Student: The target is the small chain of carbamoyl phosphate synthase from Staphylococcus aureus.

Target sequence: MQSKRYLVLEDGSFYEGYRLGSDNLTVGEIVFNTAMTGYQETISDPSYTGQIITFTYPLIGNYGINRDDFESLVPTLNGIVVKEASAHPSNFRQQKTLHDVLELHQIPGIAGVDTRSITRKIRQHGVLKAGFTDRKEDIDQLVKHLQQVELPKNEVEIVSTKTPYVSTGKDLSVVLVDFGKKQNIVRELNVRGCNVTVVPYTTTAEEILAMAPDGVMLSNGPGNPEVVECAIPMIQGILGKIPFFGICLGHQLFALSQGASSFKMKFGHRGANHPVKNLETGKVDITSQNHGYAIDIDSLKSTDLEVTHLALNDGTVEGLKHKTLPAFSVQYHPEANPGPSDSNYLFDDFVAMMTNFKEKERHINA

Starting minibinder: DIREQLREFMEDLRELFQDFFADLREVFERHGGHDGQALGREIRAVIYWNQQDLYQLIMYHAYKIREAIREQ

This is the structural model for those sequences.
């Protein structure tokens, strides 16, 4: 006999299902993700910190959970919502079930709910605050709590590394500023021979430049870019001095540092099938995305930034470059994982940018 | 049971298309013939999300039917 659980939304609606994961009942902003695979990479993505993820694909957990597919050391999301969770994973690499991993990390979830109905509600109303309860009589009290609760704004502080560390490579030196990085960003750089020094999000421009890197990357991360105030002077102190590449939150911080503004999207982009047009080549890539904020395209008109990519579905900004300095960014995740590798050539473009910049420096100093 | 899985598939399809036509009707009612470009954008969005839902539903039930066949 399965234990009952209720998912409760701040609009008063609720859904009856079964307990998945832990009894650590939480609240958070409910979102939906359209990826059909890669759920382990999704739940371990630090950009979901504090959120409750609704998976639109009805069967989740079919391949189990294993250590090698994690994008971070510990999942930091507040819950998951699925129609069906597999009890019998078929992946020969699996070590634990989805339920076991959620329980170990004290993450609650719910199974047996109409995730399509939930997703349609989010699409219509925008993101909502949600929570879990195991008692039907507590639903009304939870609704009232959800309507008044203020969700935390310190997500980057929670997920950024506390101390610098190195992922060794033999070629170009890259400093990666960690706002809640997906591990695949480091892997894509290491595969290309880069020596990657991962630093806390509070690291200053002076500290980064003292490391004498060949380039700087800004990672993905959770939450509102406007609350990450320390990144603005850091980016301003770096630009023009070394090559720069920003991903997701790093892209947003790049734009903010140059005078643009951001806005909160109705329900964001979360999935592995989002078409993005490259305005320079005319090509369309299918991208992996996980963001709830976007850069206001009109705010870019007074900046030295140029739009390089647009989302085909809603016209939001998906890529930027500086008109004169060696700096570019994308809103989507070229590191993917989960999702398509259509855009991982951007890591090659960054390596080429660093190589060219270093060559010009050698010519001048020789 | 294969028959049971097929029945569930057909019911899910019926619900999906009922929702699709309801969403389209709501878009037409909201715009009342006053803004052709806004109407067009919203119709494209409804079609896009219905296509995504349909694709996922087909893939899910194809899996469940294959599992039912394996079990006999």
């Amino acid at each position: 006999m399965q234990s009952k659980r209720y998912l409760v939304l701040e609009d008063g609606s609720f859904y009856e299902g079964y307990r998945l994961g832990s009894d650590n009942l939480t609240v958070g902003e409910i979102v939906f993700n359209t990826a059909m695979t890669g759920y382990q990479e999704t739940i371990s993505d630090p950009s979901y910190t504090g959120q409750i993820i609704t998976f639109t694909y009805p069967l989740i957990g079919n391949y189990g959970i294993n250590r090698d597919d994690f994008e971070s050391l510990v999942p930091t999301l507040n819950g998951i919502v699925v129609k069906e969770a597999s009890a019998h994973p078929s992946n020969f690499r699996q070590q634990k079930t989805l339920h076991d991993v959620l329980e170990l990390h004290q993450i609650p979830g719910i199974a047996g709910v109409d995730t399509r109905s939930i997703t349609r509600k989010i699409r219509q109303h925008g993101v909502l605050k949600a929570g879990f309860t195991d008692r039907k009589e507590d639903i009304d009290q939870l609704v009232k709590h959800l309507q008044q609760v203020e969700l935390p704004k310190n997500e980057v502080e929670i997920v950024s590394t506390k101390t610098p560390y190195v992922s060794t490579g033999k070629d170009l030196s890259v400093v990666l500023v960690d706002f809640g990085k997906k591990q695949n960003i480091v892997r894509e750089l290491n595969v290309r021979g880069c020596n990657v020094t991962v630093v806390p999000y509070t690291t200053t421009a002076e500290e980064i430049l003292a490391m004498a890197p060949d380039g700087v990357m800004l990672s993905n991360g959770p939450g509102n870019p406007e609350v990450v105030e320390c990144a603005i002077p850091m980016i301003q102190g770096i630009l023009g001095k070394i090559p720069f590449f920003g991903i997701c939150l790093g892209h947003q911080l790049f734009a903010l540092s140059q005078g643009a503004s951001s806005f909160k999207m109705k329900f964001g982009h979360r999935g592995a099938n989002h078409p993005v047009k490259n305005l320079e080549t005319g090509k369309v890539d299918i991208t992996s995305q996980n963001h709830g904020y976007a850069i206001d395209i009109d705010s870019l008109k007074s900046t030295d930034l140029e739009v390089t990519h647009l989302a085909l579905n809603d016209g939001t900004v998906e890529g930027l470059k500086h008109k004169t300095l060696p700096a570019f960014s994308v809103q989507y995740h070229p590191e993917a994982n989960p999702g398509p590798s259509d855009s991982n050539y951007l890591f090659d473009d960054f390596v080429a940018m660093m190589t060219n910049f270093k060559e010009k420096e050698r010519h001048i100093n020789a | 049971d294969i028959r049971e899985q097929l029945r569930e598939f057909m019911e899910d399809l019926r619900e999906l298309f009922q929702d699709f036509f309801a969403d389209l009707r709501e878009v037409f009612e909201r715009h009342g013939g006053h803004d052709g470009q806004a109407l067009g954008r919203e119709i494209r969005a409804v079609i896009y999300w219905n296509q995504q839902d349909l694709y996922q539903l087909i893939m899910y039930h194809a899996y469940k039917i294959r599992e039912a066949i394996r079990e006999q």

Where is the site?

Tutor: The binder's first helix faces target Arg116 and Arg120. Its second crosses loops bearing target Met36, Tyr57, Glu84 and Asn313. All structures and outcomes here are computed, not measured. Each step makes swaps in the parent sequence, the best design so far.

Student: Would binding suffer with E26M, Y48D, Y55M and K64F?

Tutor: Yes, predicted binding falls sharply, and no reliable pose emerges. In the parent, binder Tyr48 hydrogen-bonds to target Asn313 and binder Lys64 pairs with target Glu84. Phenylalanine cannot form that salt bridge, but any of these swaps could be responsible.

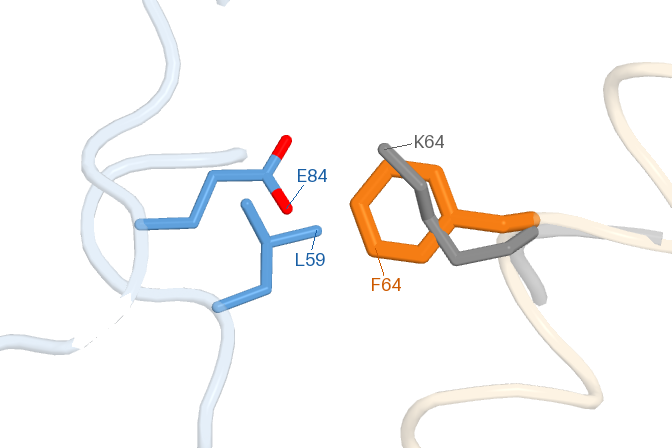
K64F overlaid on the parent's pose near target Leu59 and Glu84, with the old side chain gray, the new orange and target residues blue. Only one of the repeated predictions is pictured each time, with dashes for its possible hydrogen bonds; some don't hold up in repeat predictions, and the text doesn't count them.

Student: True or false: A45N with Y48W outperforms the parent sequence.

Tutor: False, they tie in the predictions. Binder Trp48 trades the hydrogen bond for packing against target Asn273 as well as Asn313. Position 45 makes no lasting contact either way.

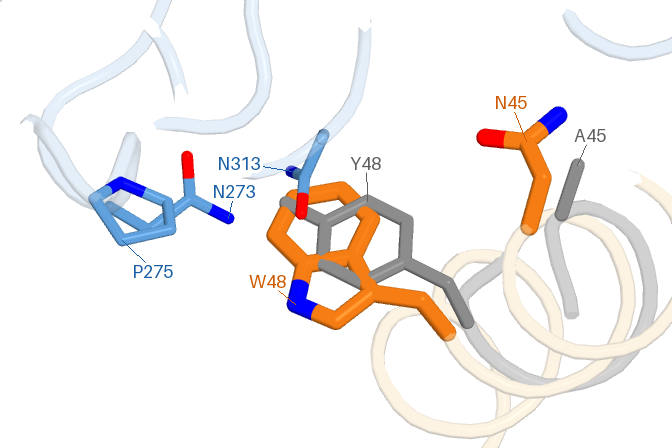
Y48W and A45N with target Asn273, Pro275 and Asn313.

Student: Do Q56M and K64L improve binding?

Tutor: No, predicted binding is much worse. Binder Gln56 hydrogen-bonds to target Thr56 and the backbone of Thr34 and Tyr57, whereas methionine only packs. Binder Leu64 also gives up the salt bridge, so the blame is unclear.

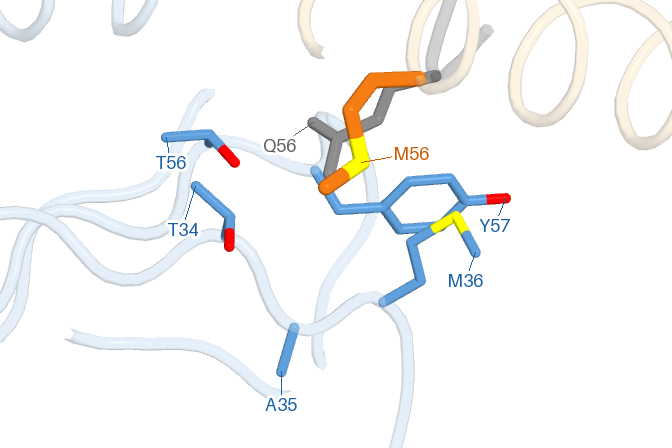
Q56M with target Thr34, Met36, Thr56 and Tyr57.

Student: Is binding lost with D19E, W49D, Q56Y and Y63L?

Tutor: Yes, it is predicted to decline steeply, leaving no trustworthy pose. Aspartate probably cannot replace binder Trp49's packing on target Phe32, Arg123 and Phe267, and tyrosine may crowd position 56.

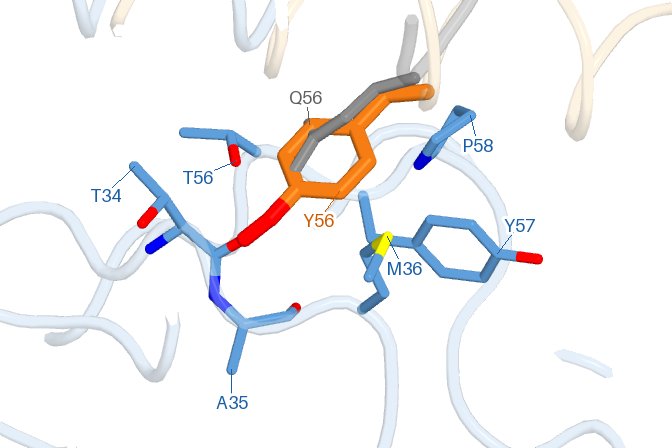
Q56Y with target Thr34, Met36, Thr56 and Tyr57.

Student: Do R30K, W49F, Y55K and M59V leave affinity intact?

Tutor: Yes, computed affinity holds, so the parent stays. Binder Phe49 keeps the tryptophan's partners, while Lys55 and Val59 still lie against target Met36. Target Arg123 switches its salt bridge from binder Asp53 to Asp23.

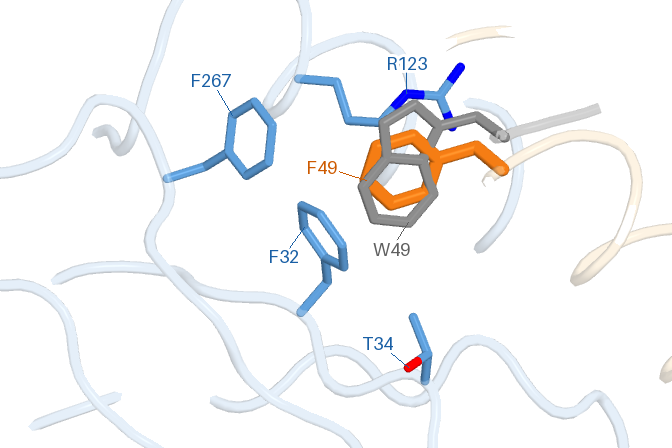
W49F with target Phe32, Thr34, Arg123 and Phe267.

Student: Would L16K, D23N, Y48F and Y63L hurt binding?

Tutor: Yes, badly in the model, which cannot place the binder confidently. Binder Leu16 rests on target Arg116 and binder Asp23 pairs with target Arg120. Adding positive charge and removing negative charge beside these arginines plausibly hurts.

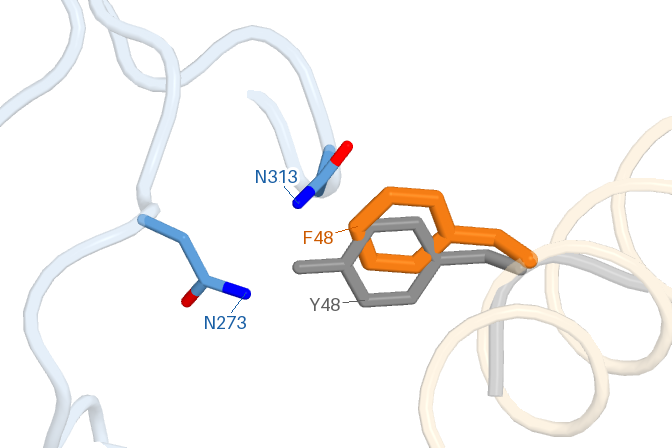
Y48F overlaid on the parent's pose near target Asn273 and Asn313.

Student: True or false: Q52L with Q56H beats the parent.

Tutor: False, a tie is predicted. Binder His56 retains hydrogen bonds to target Thr56 and the Thr34 backbone. Position 52 goes from grazing target Asn273 to packing on Thr34.

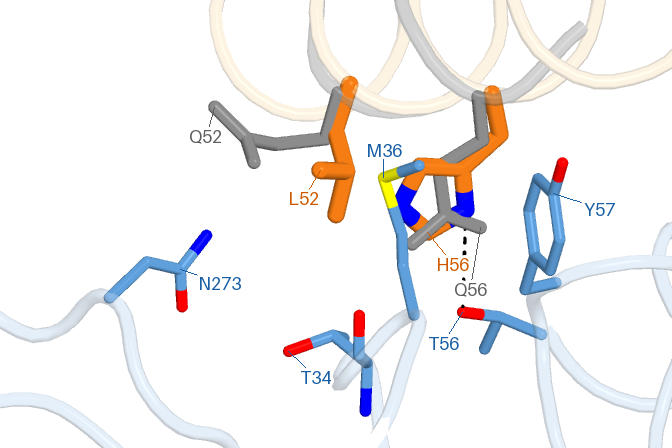
Q56H and Q52L with target Thr34, Thr56, Tyr57 and Asn273.

Student: Do L16I, Y48W, N50Y and Q56E improve binding?

Tutor: No, computed binding drops a long way. Binder Ile16 and Trp48 keep their partners, and Tyr50 finds none. Binder Glu56 loses the backbone hydrogen bonds, perhaps because it lacks glutamine's donor group, and its charge may be costly to bury.

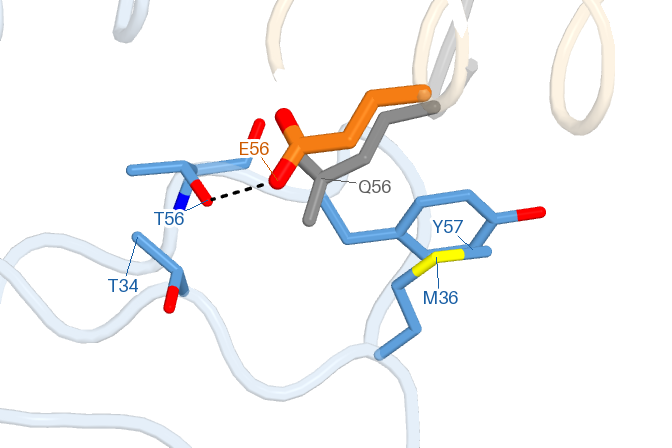
Q56E with target Thr34, Met36, Thr56 and Tyr57.

Student: Is binding lost with Y48L, Q52F, Q56L and Y63F?

Tutor: No, it is preserved in the model. Binder positions 48, 56 and 63 all lose their hydrogen bonds, so those appear dispensable here. Binder Leu56 and Phe63 still pack, and Phe52's new contact with target Thr34 may compensate.

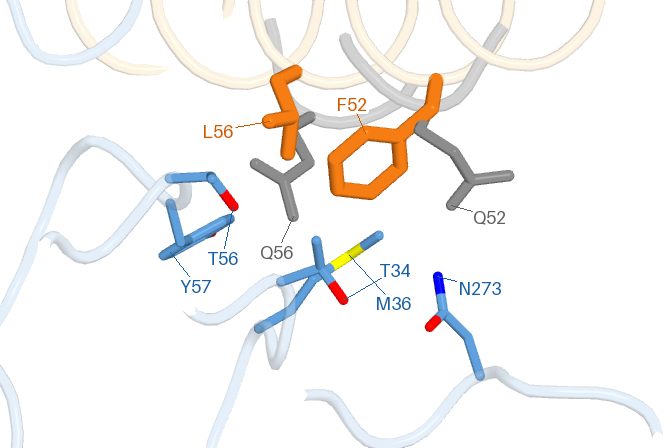
Q56L and Q52F with target Thr34, Met36, Thr56 and Tyr57.

Student: Does affinity survive E15W, D19Q, Y55L and Y60L?

Tutor: No, predicted affinity plunges, and the pose is uncertain. In the parent, binder Asp19 pairs with target Arg116 and Arg120. Binder Tyr60 covers target Tyr57, Pro58 and Leu59 and hydrogen-bonds to Glu84, which leucine probably cannot match.

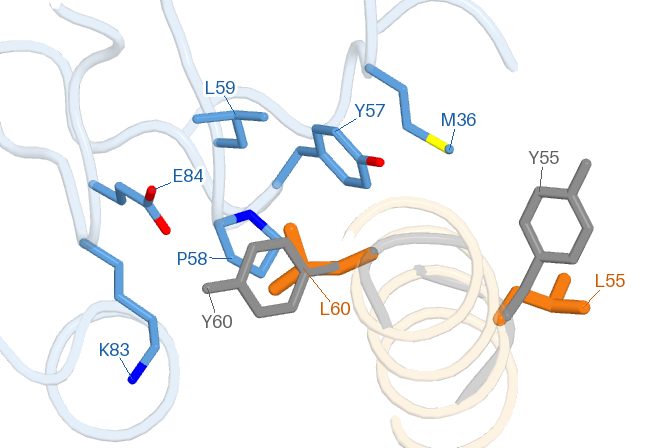
Y60L and Y55L overlaid on the parent's pose near target Met36, Tyr57, Pro58 and Glu84.

Student: Would binding suffer with L16H and Q56R?

Tutor: Yes, it is expected to suffer greatly. Binder His16 only brushes target Arg116. Binder Arg56 still packs, but loses the backbone hydrogen bonds and sits near target Arg123, where repulsion is plausible.

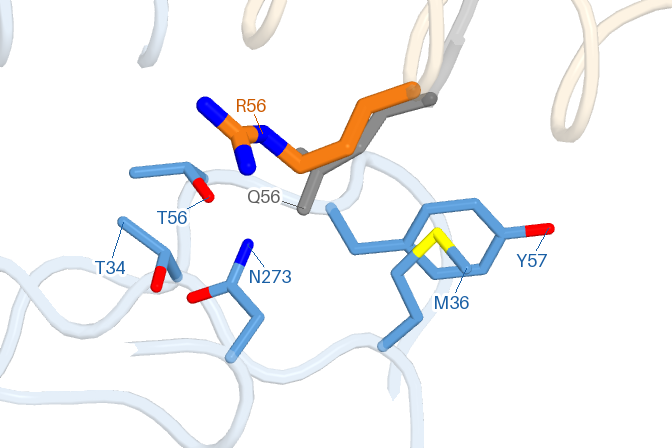
Q56R with target Thr34, Met36, Thr56 and Tyr57.

Student: True or false: D19I, Y55F, Q56H and Y60R together outperform the parent.

Tutor: False, the model ranks them far below it, without a dependable pose. Binder His56 was tolerated alongside Leu52, so suspicion falls more on removing Asp19's charge or Tyr60's ring.

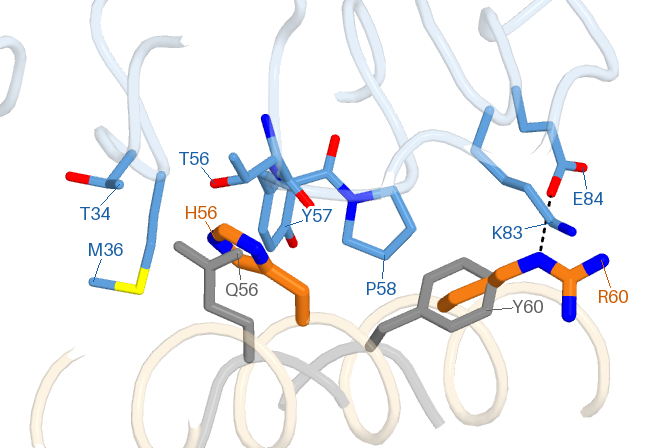
Q56H and Y60R with target Thr34, Tyr57, Pro58 and Glu84.

Student: Do D19L, Y60M, Y63Q and K64A improve binding?

Tutor: No, predicted binding is far worse, with no convincing placement. The swaps remove the binder rings lying on target Leu59, along with the charges facing target Arg116, Arg120 and Glu84. Their effects cannot be separated.

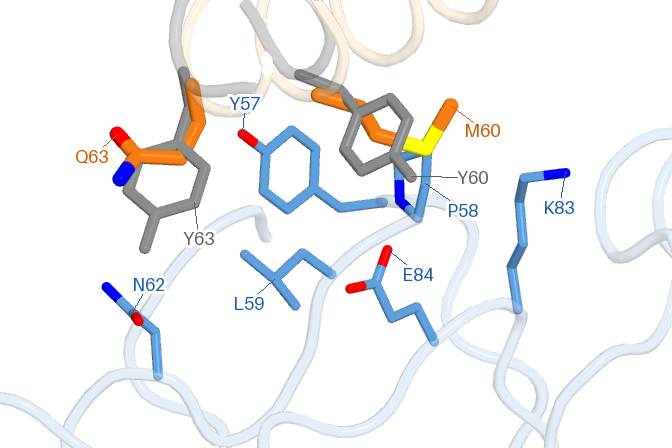
Y60M and Y63Q overlaid on the parent's pose near target Tyr57, Leu59, Asn62 and Glu84.

Student: Is binding lost with L16I, Y48W, N50Y and D53F?

Tutor: No, predicted binding improves, and this becomes the parent sequence. Binder Phe53 exchanges aspartate's salt bridge with target Arg123 for packing on Thr56, Thr119 and Arg123. Binder Trp48 spreads onto target Asn273, His274 and Pro275, while binder Asp12, Glu15 and Asp23 gain salt bridges to the arginines.

The other three swaps fared poorly alongside Q56E. That points to adding Phe53, keeping Gln56, or both.

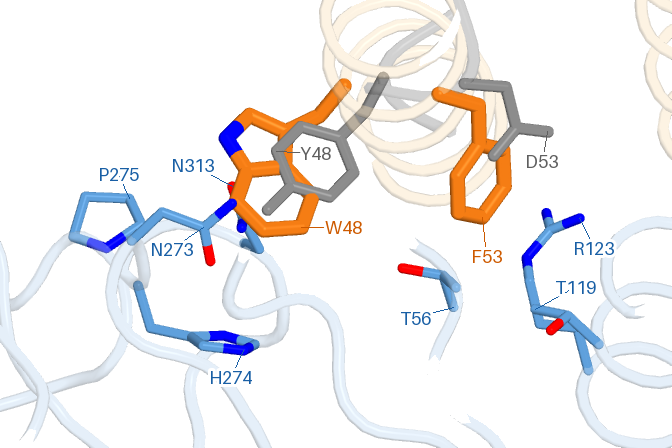
D53F and Y48W with target Thr56, Thr119, Arg123, His274 and Asn313.

Student: Do A45N and W49L leave affinity intact?

Tutor: Computed affinity actually increases, so both are carried forward. Binder Leu49 abandons the tryptophan's contacts with target Phe32, Thr34, Phe267 and His274, and packs on Thr119 and Arg123. Binder Asn45 merely grazes the target. Binder Glu26 replaces Asp23 as the partner of target Arg123, though binder Arg30 approaches like charges. These mixed changes don't clearly explain the gain.

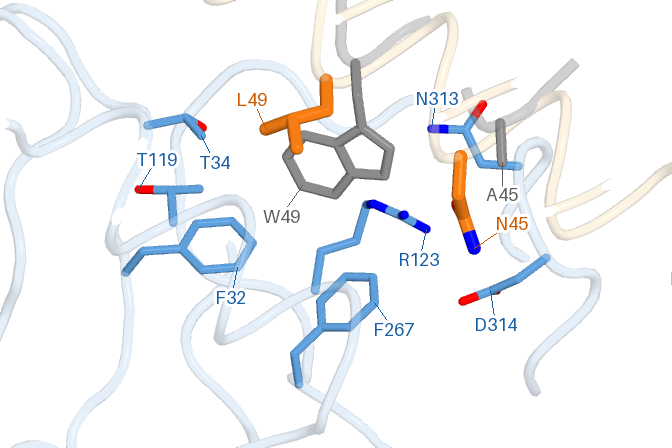
W49L and A45N with target Phe32, Thr119, Arg123, Phe267 and Asn313.

Student: Would binding suffer with D19Q and A22L?

Tutor: No, it is predicted to hold steady, and the parent stays. Binder Gln19 loses the salt bridges but hydrogen-bonds to target Arg116 and still packs on Arg120. Position 22 remains peripheral. In this background, Asp19's charge seems optional.

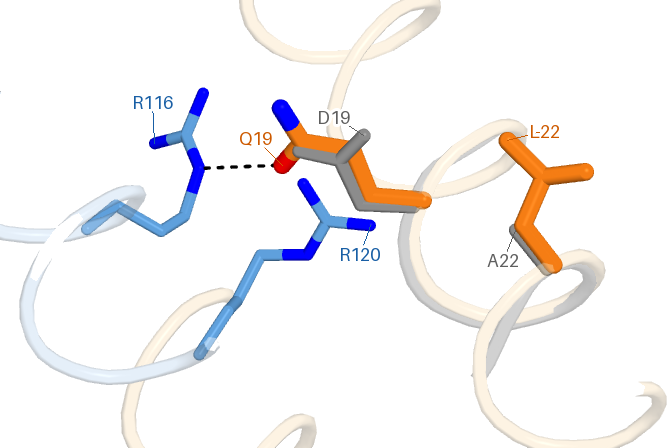
D19Q and A22L with target Arg116 and Arg120.

Student: Which design is best overall?

Tutor: The one carrying L16I, A45N, Y48W, W49L, N50Y and D53F. Its modelled interface is confident, and its predicted binding is far better than the start's.

Final sequence: DIREQLREFMEDLREIFQDFFADLREVFERHGGHDGQALGREIRNVIWLYQQFLYQLIMYHAYKIREAIREQ

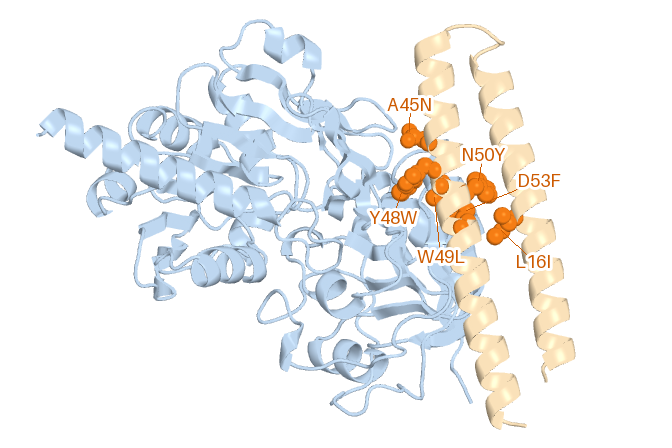
The final complex, with the target pale blue, the binder pale orange and side chains that differ from the start as orange spheres.

Student: What does this target want from a binder?

Tutor: The predictions favor acidic side chains at binder positions 15, 19, 23 and 26, facing target Arg116, Arg120 and Arg123, although glutamine can serve at 19. They favor hydrophobic packing from binder Ile16, Trp48, Leu49 and Phe53, the last two against target Thr119.

Binder position 56 suits glutamine, with histidine or leucine tolerated alongside a hydrophobic residue at 52. Tyr60, a ring at 63 and Lys64 look worth keeping near target Leu59 and Glu84, while binder positions 55 and 59 seem more forgiving.

The predictions disfavor charge at 56, lysine or histidine at 16, and replacing Tyr60 or Lys64. All of these came with other swaps, so each warning is an inference.